Interviewer: How does a nanobody grip a helical surface where greasy side chains lie among polar and charged ones? That is the problem posed by this antitoxin Xre/MbcA/ParS-like toxin-binding domain-containing protein.

The target sequence is: MTRPDPISTSPLAKQAFDIIQHLDKLVGPAEAQMWMLRGNELLGGDNPVAAIKDRRLPDVRKAVRAVAMEKGLFAEPFLPPSQRK

The starting nanobody is: QVQLVESGGGLVQAGGSLRLSCVVSGSISGRFTAGWYRQAPGKQRELVAAINSASKTGYVDSVKGRFTISKDNAKKTVYLQMNSLKPEDTADYFCNLLNFGSGNFGVWGQGTQVTVSS

Co-folded model of the target and the binder:
């Protein structure tokens, strides 16, 4: 059993990297970049980077799941599409 | 600490070209994502182009085919080649780095002005 490679950064930086990589696969580099820096109504109008710096990671993960639902997983029978415009 | 310095802006006639550079100082890993943004007077800052850690690129529709984002890992520099410039491209251009390697993410440069005259 091997330890995961340590990242020399804080836990926030690691989680931000994971989120950006996930978004990149879902929406591509341009949309992922915009999403991380654009105001998000699921975050009370804050952008995800600011929310992460405020240690609001659970809220950010929830917002990322909403993106995933809209792009490929909204057809899942258990989770309706987001109602925001 | 990671710092970004943009350069290469200036005054250019419509149809012309400019190459913007964003030099990254400090320790970074190859696992960063960068983007070029622009902000015209009275407008919100908006994405122009992005390049991810695997060097895949993306562009907004208004610049596709005219602008090319690239990076040079040895020089720690991100570029934006802007061809066929239009007056509507006039803006301050900013580089943003989403870097996980130092605990700094969402890092912005100071910007470089691009003015395109007819």
């Amino acid at each position: 059993m091997t330890r995961p490679d340590p990242i020399s950064t804080s836990p926030l930086a690691k989680q931000a990297f994971d989120i950006i990589q996930h978004l990149d696969k879902l929406v591509g580099p341009a949309e992922a970049q915009m999403w991380m820096l654009r105001g998000n109504e699921l975050l009370g109008g804050d952008n995800p980077v600011a929310a992460i710096k405020d240690r609001r990671l659970p809220d950010v993960r929830k917002a990322v799941r909403a993106v995933a639902m809209e792009k490929g997983l909204f057809a899942e029978p258990f989770l309706p599409p987001s109602q925001r415009k | 600490q990671v710092q970004l310095v943009e350069s290469g802006g200036g005054l250019v006639q419509a149809g012309g070209s400019l190459r913007l550079s964003c030099v990254v100082s400090g320790s970074i890993s190859g696992r960063f994502t960068a983007g070029w943004y622009r902000q015209a007077p009275g407008k919100q800052r908006e994405l122009v182009a992005a390049i991810n850690s695997a060097s895949k690129t993306g562009y907004v529709d208004s610049v596709k085919g005219r602008f090319t984002i690239s990076k040079d890992n040895a020089k720690k520099t991100v570029y934006l080649q802007m061809n066929s410039l239009k007056p509507e491209d006039t803006a301050d251009y900013f580089c943003n780095l989403l870097n996980f390697g130092s605990g700094n993410f969402g890092v912005w440069g100071q910007g470089t002005q691009v003015t395109v005259s007819s």

Designer: It has to cover the nonpolar patches while giving buried polar groups a partner. All structures and outcomes here are a model's predictions, not measurements, and real binding may differ. Numbering is sequential along each chain, with no antibody scheme.

Interviewer: What do the binder mutations T33R and G103D do together?

Designer: They are predicted to improve binding, and both enter the running best. In CDR1, T33 only rests on the target's Q33. Arginine reaches further, packing on target I20, forming a salt bridge with D24, and hydrogen bonding to Q33 and the P29 backbone. In CDR3, D103 merely grazes target K53. Arginine looks the likelier cause, but this round cannot separate them.

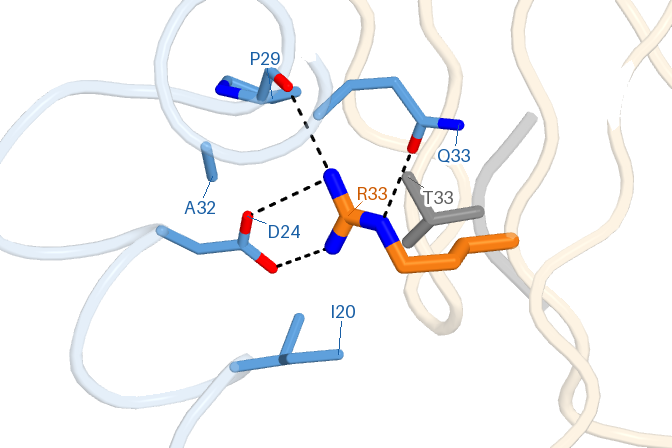
T33R near target I20, D24, P29 and Q33, with the old side chain gray, the new one orange and target residues blue. The close-ups each come from a single predicted structure, whose polar contacts are dashed; the text counts only contacts that most of the models share.

Interviewer: What about G58F in CDR2?

Designer: Predicted affinity decreases sharply, so it is dropped. The glycine lies just against target P29 and A30, perhaps leaving no room for a ring. The variant has no reliable pose to confirm that.

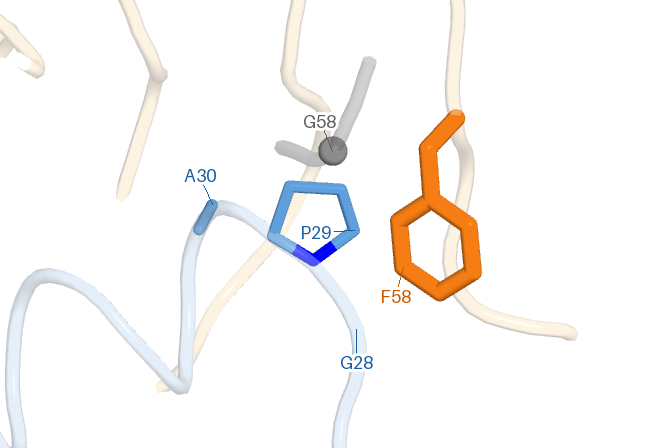
G58F beside target G28, P29 and A30.

Interviewer: And N96V with F105V, both in CDR3?

Designer: The pair is far less likely to bind, by the model, and is discarded. N96 hydrogen bonds to target Q33, while F105 packs on target I52 and K53. Valine can neither make that side-chain bond nor reach as far as phenylalanine, but without a trustworthy pose the blame stays unassigned.

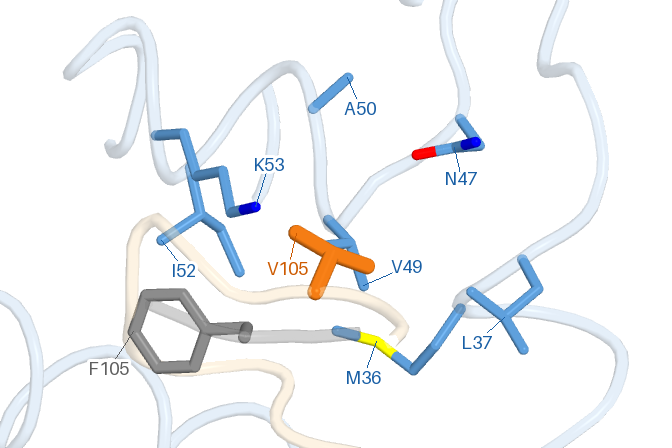
F105V laid onto the earlier design's pose, near target V49, I52 and K53.

Interviewer: How does S27H in CDR1 fare?

Designer: Predicted binding is essentially unchanged, and serine stays. Neither residue keeps a steady contact with the target.

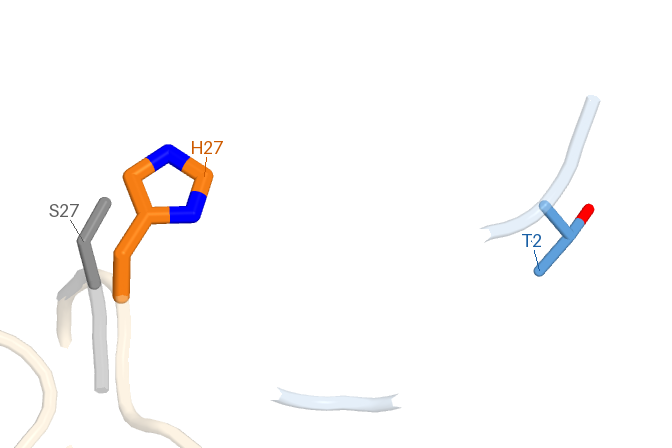
S27H with target T2.

Interviewer: Suppose T57L in CDR2 comes with G101Y in CDR3?

Designer: Predicted affinity holds about level, so neither is kept. Leucine skims target P29 as threonine does. Position 101 hydrogen bonds to target T9 through the backbone before and after, which needs no ring.

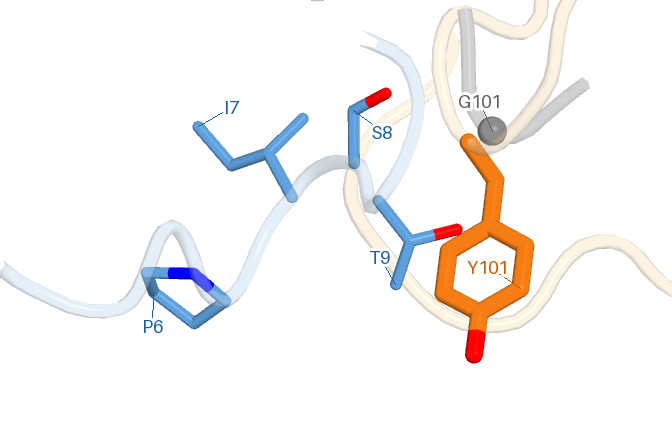
G101Y beside target P6, I7, S8 and T9.

Interviewer: What happens with A34Y in CDR1?

Designer: The model sees no real change in binding, and alanine remains. Either residue hardly meets target Q33. Elsewhere, binder D103 gains packing on target L12, while binder N52 loses it on D24 and P29.

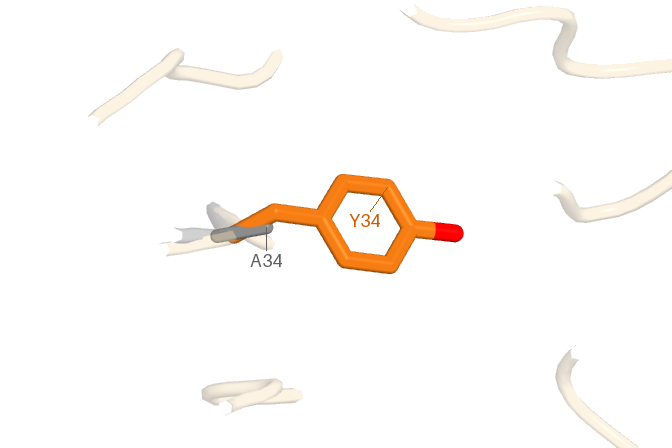
A34Y, with no target residue close enough to be drawn.

Interviewer: And F105L?

Designer: It is about as likely to bind, by the model, so the running best stands. Leucine still packs on target I52 and K53, though a backbone hydrogen bond to K53 goes, and binder L98 gains target V49. A sizeable nonpolar side chain seems sufficient here.

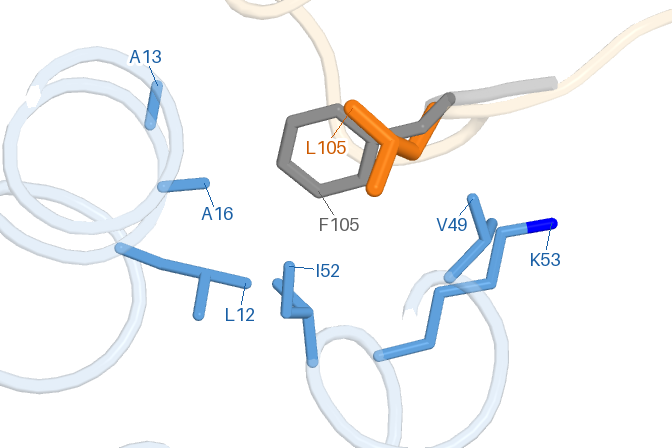
F105L among target L12, A13, A16, V49, I52 and K53.

Interviewer: What does G106V do in CDR3?

Designer: It is predicted to boost binding and joins the running best. Glycine has no lasting contact, whereas valine packs on target L37 and V49. Covering those greasy side chains plausibly outweighs the losses: binder Y37 leaves target L37, and binder F105 gives up I52 and its backbone bond to K53.

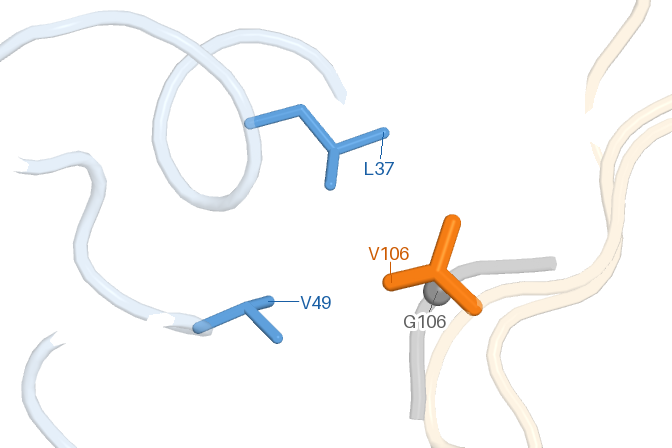
G106V with target L37 and V49.

Interviewer: How about N52H in CDR2?

Designer: Predicted affinity decreases, so asparagine stays. N52 hydrogen bonds to target D24 and packs on D24 and P29, while histidine keeps only P29. Binder R33 also loses its hydrogen bonds to target P29 and Q33. The ring may disturb this polar cluster more than new CDR3 contacts can repay.

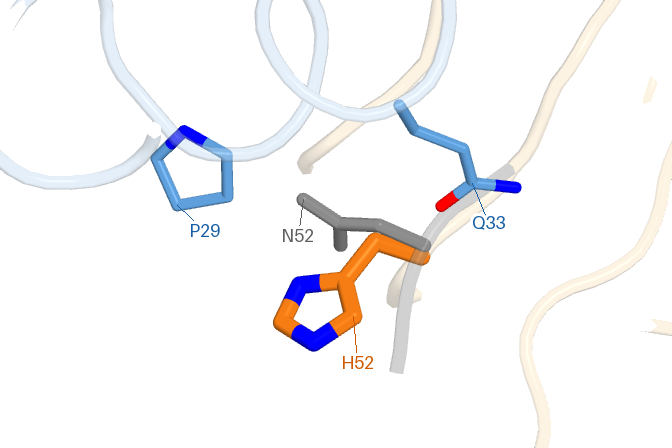
N52H near target P29 and Q33, with the old binder laid onto the new pose.

Interviewer: And T57L by itself?

Designer: It leaves predicted binding much the same and is not adopted. Both side chains only brush target P29.

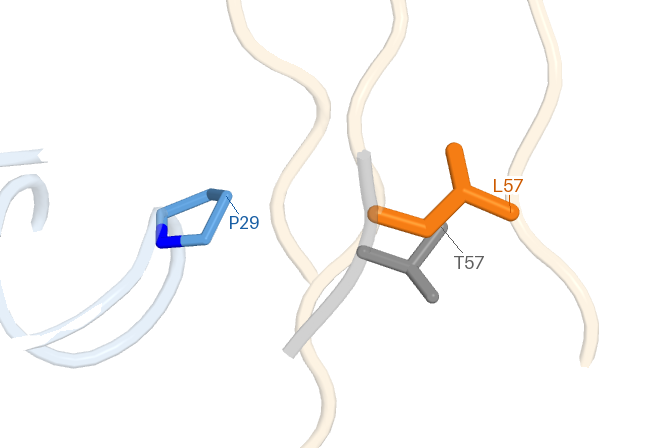
T57L beside target P29.

Interviewer: What comes of G35L in CDR1 with D103T?

Designer: Together they are predicted to impair binding severely, and both are rejected. Leucine presses on target Q33, which glycine scarcely touches, and binder Y37 and L47 lose their packing there. T103 grazes target I7 instead of K53. Crowding around Q33 is plausible, but the lost charge could also matter.

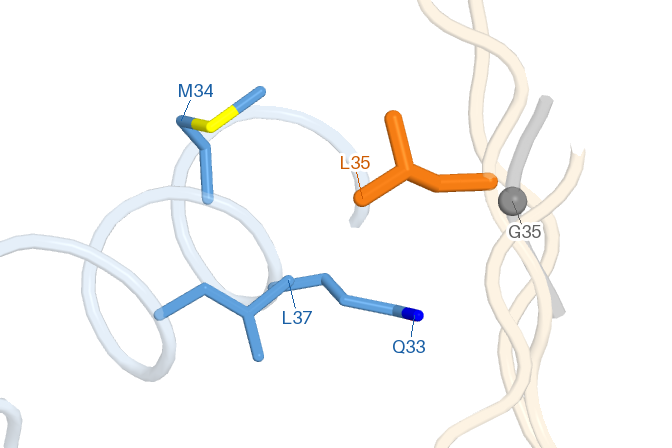
G35L near target Q33, M34 and L37.

Interviewer: What about F105P?

Designer: Binding becomes far less likely, by the model, and phenylalanine stays. In the running best it packs on target L12, V49 and K53. Proline is shorter and constrains the backbone, either of which could hurt, though the model finds no dependable pose.

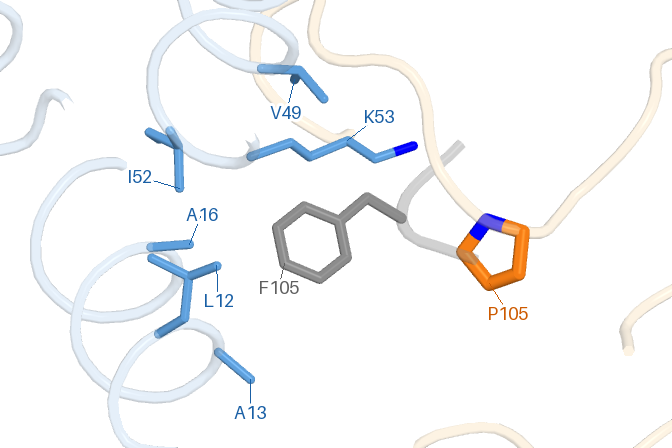
F105P laid onto the earlier design's pose, near target L12, V49, I52 and K53.

Interviewer: And R31K in CDR1?

Designer: Predicted affinity barely moves, so arginine remains. It packs on target F17 while lysine has no stable contact, suggesting that this contact contributes little.

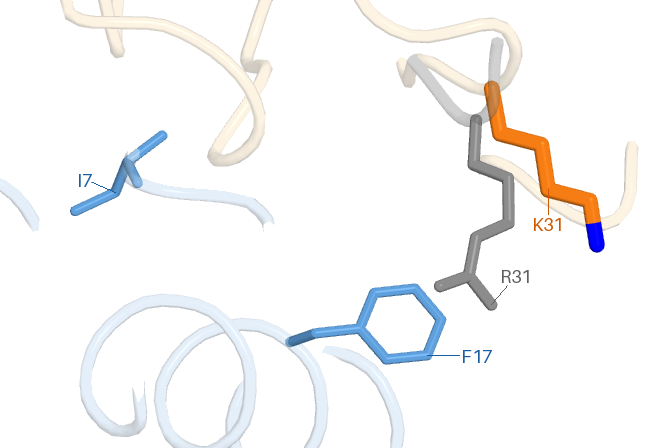
R31K with target I7 and F17.

Interviewer: How does R33T fare alongside K56S in CDR2?

Designer: This pair is predicted to diminish binding and is set aside. Threonine only brushes target I20 and Q33, without arginine's salt bridge to D24 or its hydrogen bonds. Serine also loosens lysine's packing on target P29, so both may contribute.

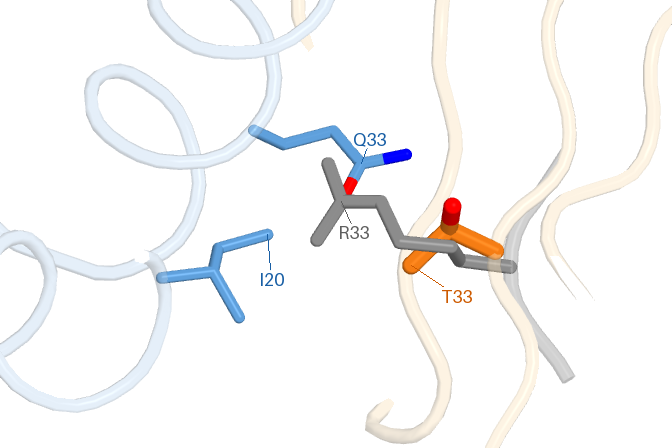
R33T near target I20 and Q33, with the old binder laid onto the new pose.

Interviewer: And R33Q alone?

Designer: Predicted affinity decreases, and arginine is retained. Glutamine still packs on target I20 but loses the salt bridge to D24 and the hydrogen bonds to P29 and Q33. This single mutation shows that position 33 matters in the model, probably through arginine's reach and charge.

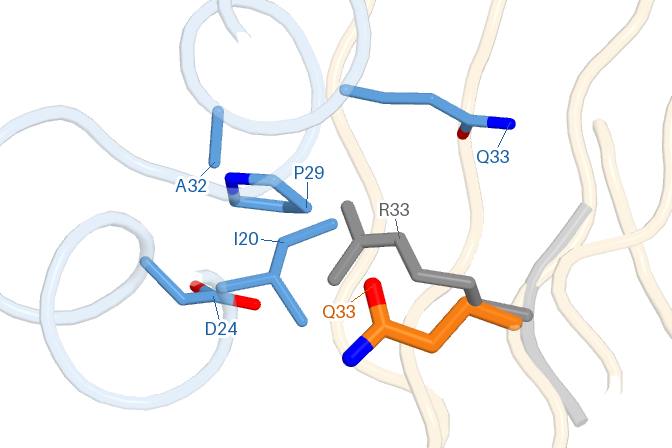
R33Q among target I20, D24, P29, A32 and Q33.

Interviewer: What about A34N with F100Y in CDR3?

Designer: They are predicted to impair binding greatly, so neither goes forward. F100 packs on target A13, A16, I20 and M36, while tyrosine keeps only A16 and I20. Its hydroxyl may suit this greasy patch poorly. N34 hardly touches target Q33, like alanine, but could unsettle the nanobody itself, so the cause is uncertain.

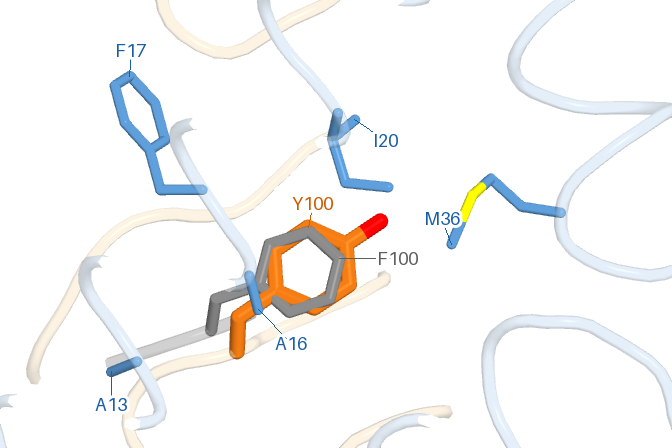
F100Y among target A13, A16, F17, I20 and M36.

Interviewer: What does G101F do?

Designer: It is predicted to improve binding and becomes part of the running best. Glycine now has no steady contact, whereas phenylalanine packs on target A13, K14 and F17. Binder S53 also gains F17, although binder L98 loses target Q33 and L37. Covering more of the helix is the likely benefit. Tyrosine, tried in an earlier background, shows no such packing, and the contacts don't say why.

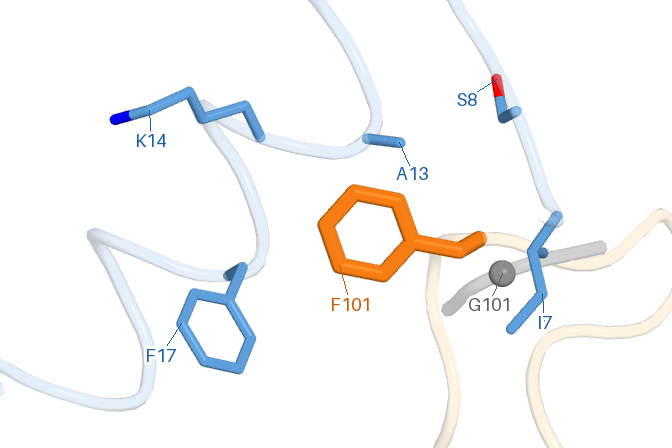
G101F with target I7, S8, A13, K14 and F17.

Interviewer: And K56S with F105S?

Designer: That variant is less likely to bind, by the model, and the running best stands. F105 packs on target V49, I52 and K53, while serine just grazes V49 and K53. Position 56 only skims target P29 either way, so lost nonpolar bulk at 105 is the likelier cause, though it isn't isolated.

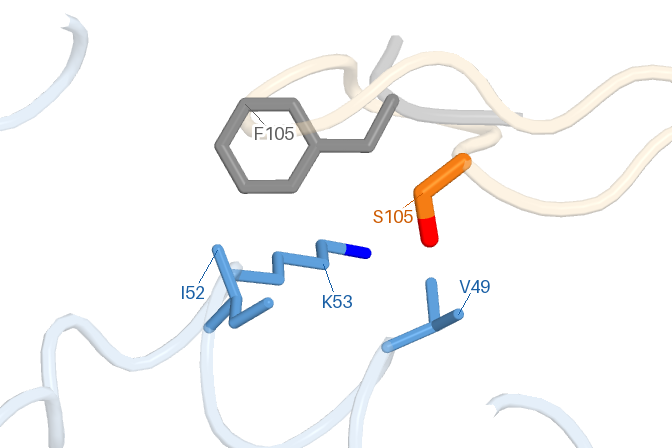
F105S near target V49, I52 and K53.

Interviewer: Which design is best overall?

Designer: The one carrying T33R, G103D, G106V and G101F. Its predicted binding is far better than the start's, and its interface is confidently modelled.

Its sequence is: QVQLVESGGGLVQAGGSLRLSCVVSGSISGRFRAGWYRQAPGKQRELVAAINSASKTGYVDSVKGRFTISKDNAKKTVYLQMNSLKPEDTADYFCNLLNFFSDNFVVWGQGTQVTVSS

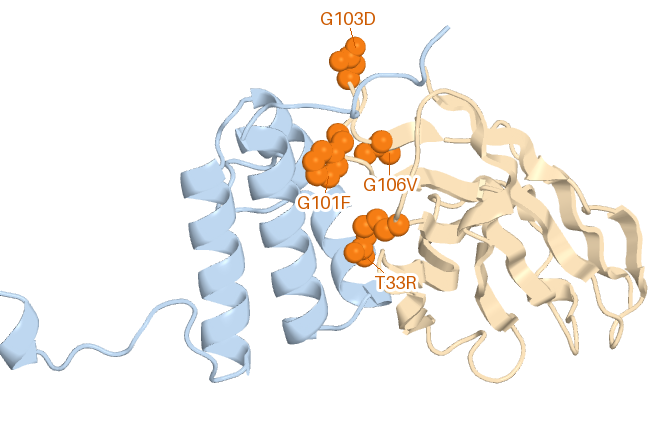
The final complex, target pale blue and binder pale orange, with side chains that differ from the start as orange spheres.

Interviewer: So what does this target want from a binder?

Designer: The predictions favor a polar anchor beside broad nonpolar cover. Binder R33 and N52 supply the anchor, with a long positive side chain and a compact amide both engaging target D24. Binder N96 adds a hydrogen bond to target Q33, though its worth is never tested alone.

CDR3 supplies the cover: F100 on target A16, M36 and I52, F101 on A13, K14 and F17, and V106 on L37 and V49. Binder position 105 needs a sizeable nonpolar side chain against target V49, I52 and K53, with leucine about as good as phenylalanine where tried. The mutations at binder 27, 31 and 57 make little difference, and D103's own contribution is unresolved.

The predictions argue against threonine or glutamine at binder 33, histidine at 52, phenylalanine at 58 and proline at 105. More tentatively, since the evidence comes from paired mutations, they discourage bulk at 35, a hydroxyl at 100 and small side chains at 105.